The target was a STAS domain protein (anti-sigma-factor antagonist) from Methanomicrobiales. Its site comprised helices and neighbouring loops, and the binder was a 126-residue nanobody.

Target sequence: MEDHLSIQEREISGITILDISGRIDAATSSQIEGELGKKIDTGVTTLILNMKDLSYISSSGLRVILAALKRVKAEEGTIALATLQPGPGEVFKMTGFDRLFPISPSVEQAVEKLKS

Starting nanobody: QVQLVESGGGLVQPGGSLRLSCVASGFTDDPDLIYFMGWFRQAPGKEREGLSRINIDILDLTSYSDSVKGRFTISRDNAKNTVYLQMNSLKPEDTAVYYCARQRITPGNTLTVDYWGQGTQVTVSS

Numbering is sequential along each chain and follows no antibody scheme. The target site included a largely polar area around D25, S58, S59, S60 and R63, and a more hydrophobic one including L62, L66, V91, M94 and F97. All structures and outcomes here were computed, and none was checked by experiment. Each mutant was made from and compared with the reference, meaning the best design so far, initially the starting nanobody.

## Mutant 1: F36N

Binder F36, in CDR1, rested against target M94. Changing it to asparagine decreased predicted affinity. The mutant could not be placed reliably on the target, perhaps because a small amide cannot cover methionine as an aromatic ring does.

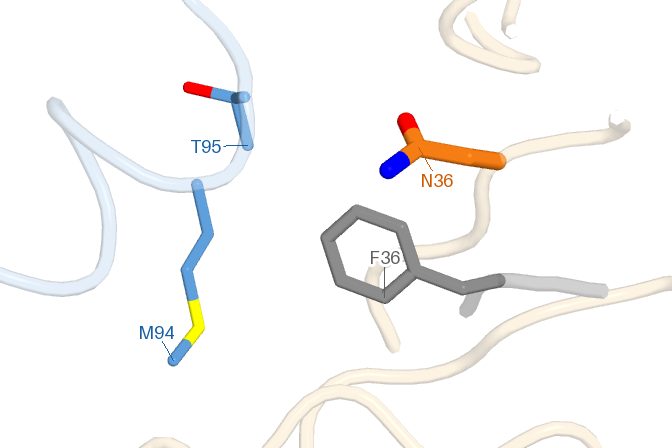
F36N near target M94 and T95, with the old side chain gray, the new one orange and target residues blue. Throughout, dashed lines are the polar contacts of just the one model drawn; the description keeps to bonds found in a majority of the models.

## Mutant 2: L61W

In CDR2, binder L61 lay against target T95, G96 and F97. Tryptophan left predicted affinity about the same and was not kept. It retained target T95 and G96 and exchanged F97 for R99, apparently an even trade.

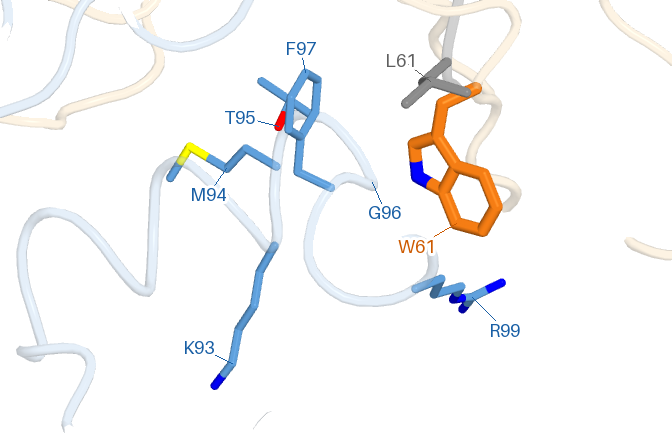
L61W with target T95, G96, F97 and R99.

## Mutant 3: R53I

Binder R53, also in CDR2, only grazed target M94. Isoleucine was predicted to weaken binding. No dependable pose emerged, and the slight original contact does not explain the loss.

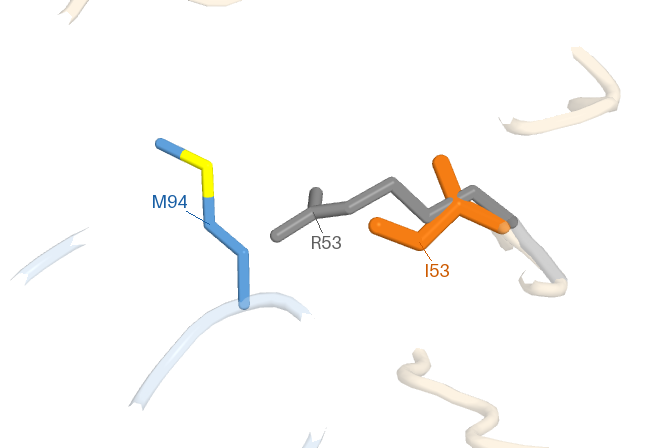
R53I laid onto the reference pose, beside target M94.

## Mutant 4: D32M

Binder D32, in CDR1, hydrogen-bonded with target A26 and Y56 through backbone groups, but sat near the like-charged target D25. The predicted effect of methionine was neutral, so aspartate stayed. The pose shifted, with M32 only brushing the surface and binder P31, L33 and I34 engaging target R63. Relief of charge repulsion may have balanced the lost hydrogen bonds.

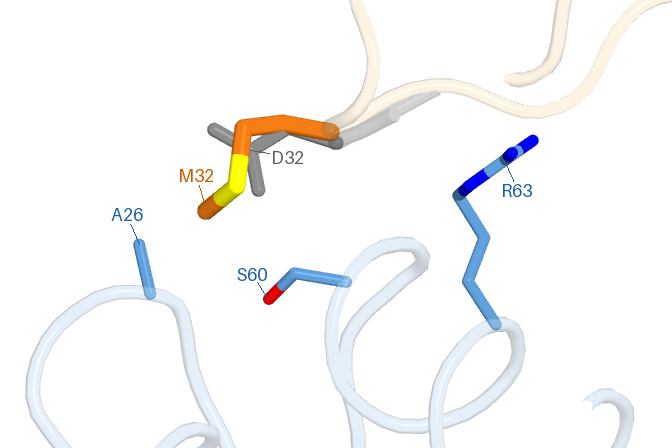
D32M with target A26, S60 and R63, the old binder laid onto the new pose.

## Mutant 5: L59T

Binder L59, in CDR2, touched target L66 and F97. Threonine was about equal by the score and was not retained. It kept the F97 contact and hydrogen-bonded to the target T95 backbone, plausibly compensating for its smaller hydrophobic surface.

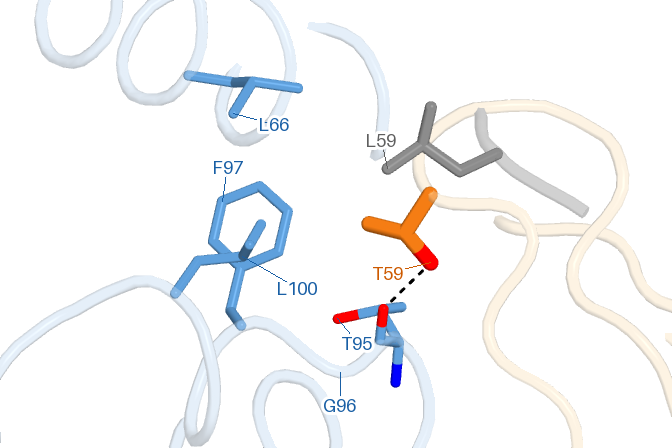
L59T with target L66, T95 and F97.

## Mutant 6: F36E

Glutamate replaced the binder ring that met target M94. The predicted effect was negative. The complex had no trustworthy pose; a charged group probably suits this nonpolar contact poorly.

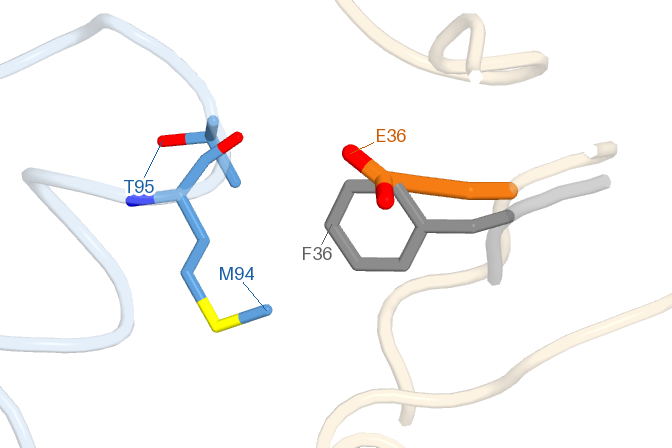
F36E beside target M94 and T95.

## Mutant 7: R53L

Leucine replaced the binder arginine at the edge of target M94. This mutant was inferior by the score. Its placement was uncertain, but as with isoleucine, hydrophobicity alone seemed unable to replace arginine.

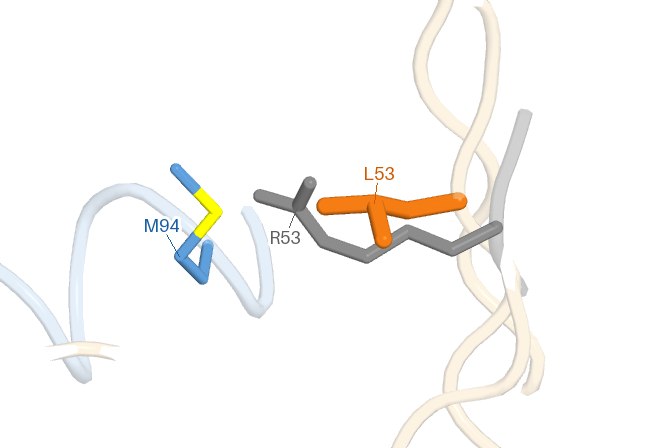
R53L next to target M94.

## Mutant 8: N109F

In CDR3, binder N109 contacted only target G87. With phenylalanine, predicted affinity increased greatly, and this mutant became the reference. The ring lay against target Y56, G87, P88 and V91. Covering this largely nonpolar patch likely outweighed the contacts that binder P31 lost with target A26 and S60.

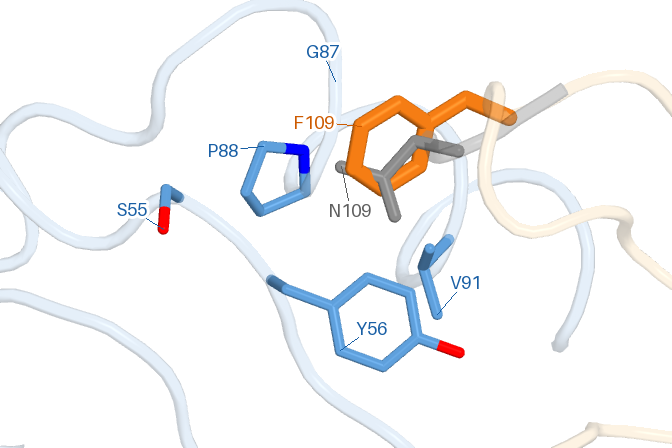
N109F with target Y56, G87, P88 and V91.

## Mutant 9: F36Y

In the new reference, binder F36 touched both target M94 and T95. Tyrosine was predicted to weaken binding sharply. No reliable pose was found. Since tyrosine adds only a hydroxyl, the position may lack room or a hydrogen-bond partner for it.

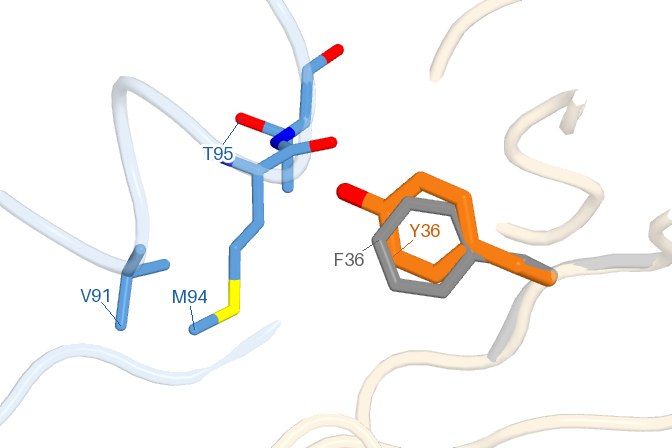
F36Y laid onto the reference pose, with target V91, M94 and T95.

## Mutant 10: I34L

Binder I34, in CDR1, sat against target S58 and S59. Predicted affinity decreased steeply with leucine. The binding arrangement was unresolved, but these side chains are isomers, so shape probably mattered more than hydrophobicity.

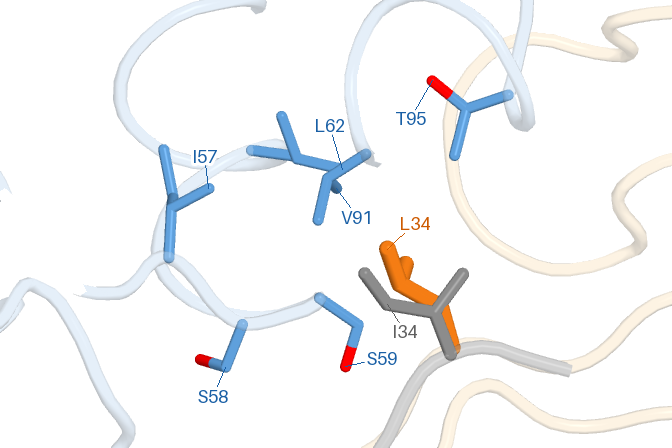
I34L laid onto the reference pose, with target S58, S59 and L62.

## Mutant 11: I34M

The same binder isoleucine, beside target S58 and S59, became methionine. The predicted effect was strongly negative. Again the pose was uncertain. Both replacements lack isoleucine's branch next to the backbone, which may help hold CDR1 in shape.

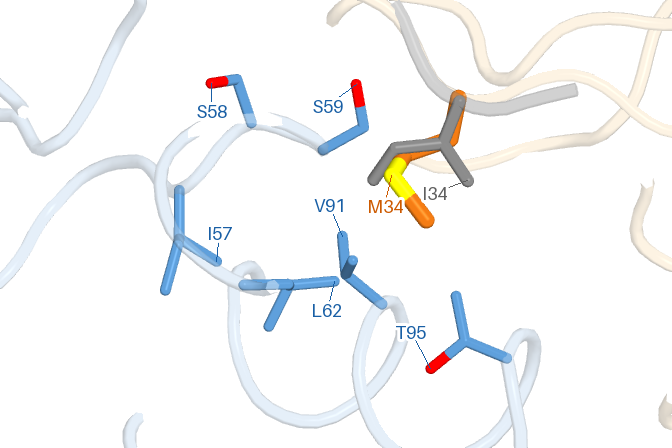
I34M with target S58, S59 and L62.

## Mutant 12: D32L

Leucine replaced binder D32, which still contacted target A26 and Y56. The mutant was far inferior by the score. In a shifted pose, L32 made a backbone hydrogen bond with target S59, while binder I34 lost target S58 and binder F36 lost target M94. Aspartate may have helped position the loop in this reference.

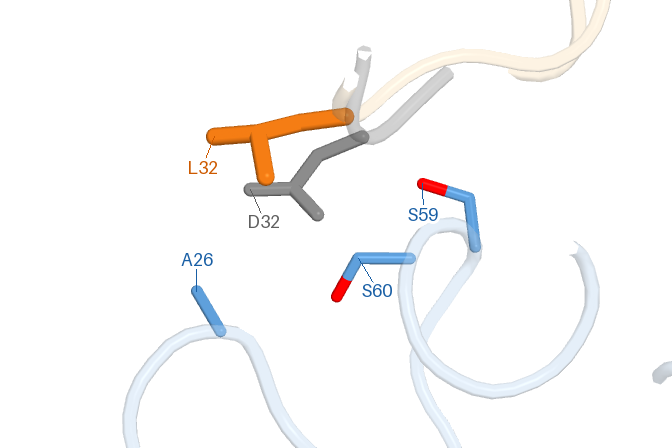
D32L with target A26, S59 and S60, the old binder laid onto the new pose.

## Mutant 13: D32H

Binder D32, with its hydrogen bonds to target A26 and Y56, was changed to histidine. Predicted affinity decreased greatly. H32 merely skimmed target S59, S60 and R63, and the pose shifted with the same losses elsewhere as for leucine. Methionine had been tolerated before N109F, so the cost of moving this loop may depend on the background as well as the replacement.

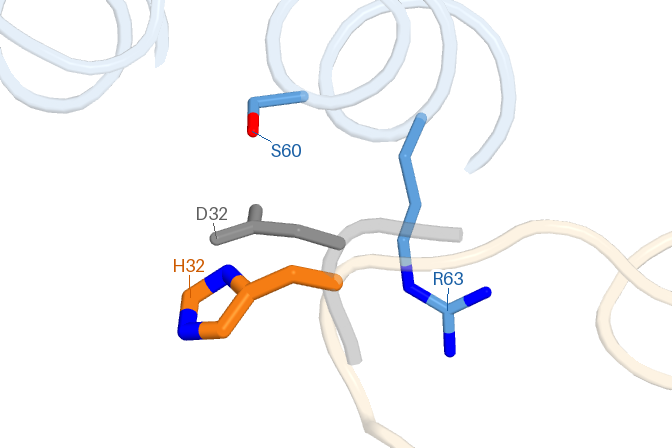
D32H with target S60 and R63, the old binder laid onto the new pose.

## Mutant 14: R53Y

In this reference, binder R53 lay along target M94 and hydrogen-bonded to its backbone. Tyrosine was predicted to weaken binding considerably. It scarcely reached M94, and binder F36 lost target T95. A rigid ring probably cannot reproduce arginine's flexible reach to the backbone.

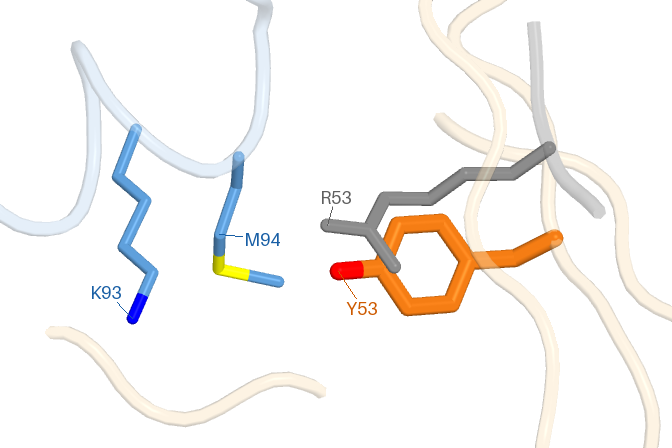
R53Y with target K93 and M94.

## Mutant 15: F109V

Valine replaced binder F109, which spanned target Y56, G87, P88 and V91. The predicted effect was large and negative. Valine touched target V91 and M94 but left the other three residues, suggesting that this position needs a broad side chain as well as a nonpolar one.

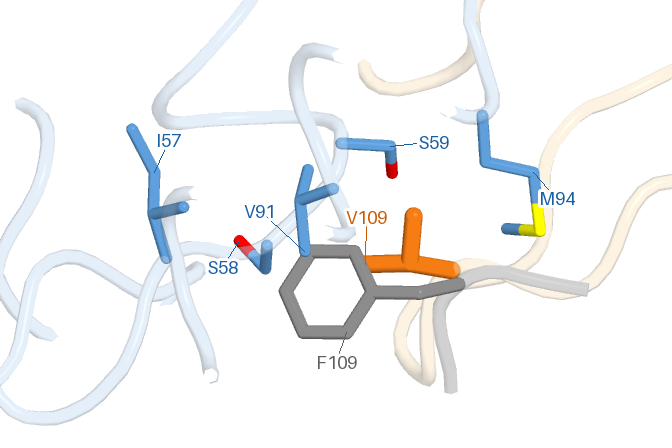
F109V with target V91 and M94, the old binder laid onto the new pose.

## Mutant 16: D57N

Binder D57, in CDR2, made a backbone hydrogen bond with target R63. Asparagine was predicted to strengthen binding and was carried forward. That bond persisted, while binder D32 gained contact with target S58 and hydrogen bonds with target S59. Removing the charge may have let CDR1 settle, though the local contact does not explain the gain.

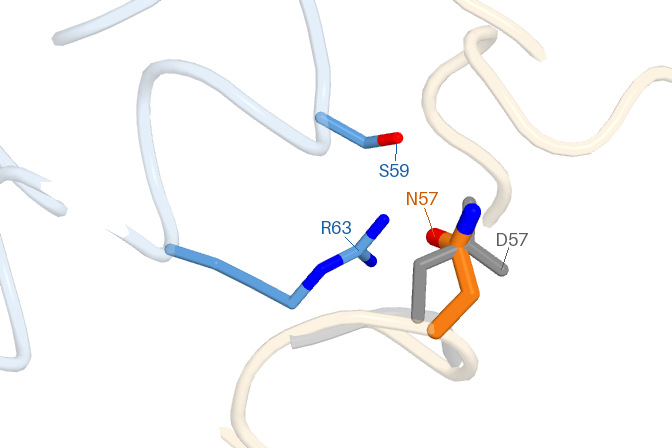
D57N with target S59 and R63.

## Mutant 17: N55V

Binder N55, in CDR2, had no consistent contact with the target. The valine mutant was superior by the score and became the reference. V55 met target T95, which binder I34 ceased to touch. A compact nonpolar side chain plausibly suits threonine's methyl group.

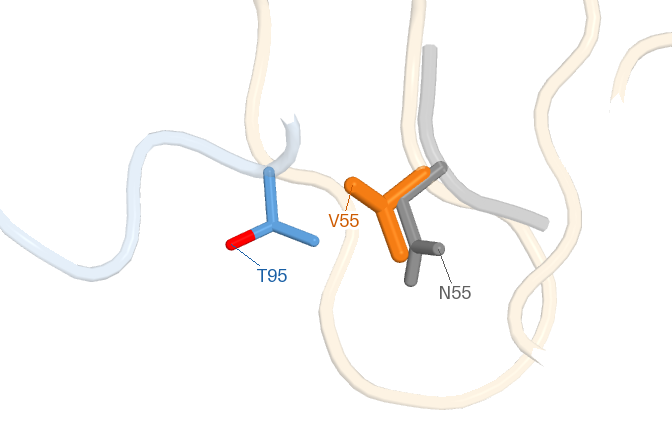
N55V beside target T95.

## Mutant 18: R53V

Valine replaced binder R53, which still lay against target M94 and bonded to its backbone. Predicted affinity decreased sharply. No convincing pose was obtained; valine's short side chain, unable to donate a hydrogen bond, presumably could not fill arginine's role.

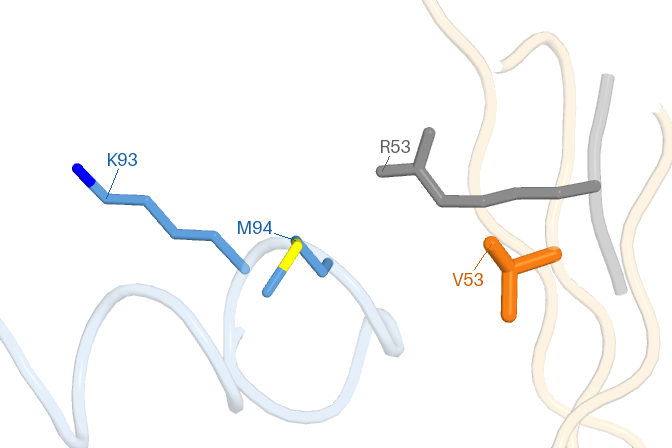
R53V with target K93 and M94.

## The resulting design

The best design overall combined N109F, D57N and N55V. It was far superior to the start by the score, and its interface was predicted with confidence.

Final nanobody: QVQLVESGGGLVQPGGSLRLSCVASGFTDDPDLIYFMGWFRQAPGKEREGLSRIVINILDLTSYSDSVKGRFTISRDNAKNTVYLQMNSLKPEDTAVYYCARQRITPGFTLTVDYWGQGTQVTVSS

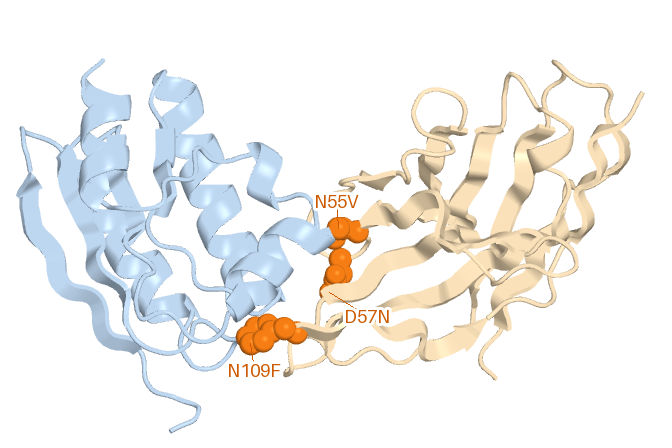
The whole final complex, with the target pale blue, the binder pale orange and side chains that differ from the start as orange spheres.

On the target's nonpolar surface, the predictions favored well-fitted hydrophobic side chains. The largest gain came from binder F109 across target Y56, G87, P88 and V91. Target M94 was surrounded by binder F36, I105 and L111, with binder R53 bonding to its backbone, while binder V55 met target T95. Binder I58, L59 and L61 covered the area around target L66 and F97, where L59T and L61W were each tolerated in the starting design.

On the polar side, the predictions favored a CDR1 with D32 hydrogen-bonding around target S58 to S60 and the branched I34 alongside, together with a neutral N57 in CDR2. They disfavored polar groups at binder position 36, even an added hydroxyl; leucine or methionine at 34; aliphatic residues or tyrosine at 53; small side chains at 109; and, with F109 present, leucine or histidine at 32.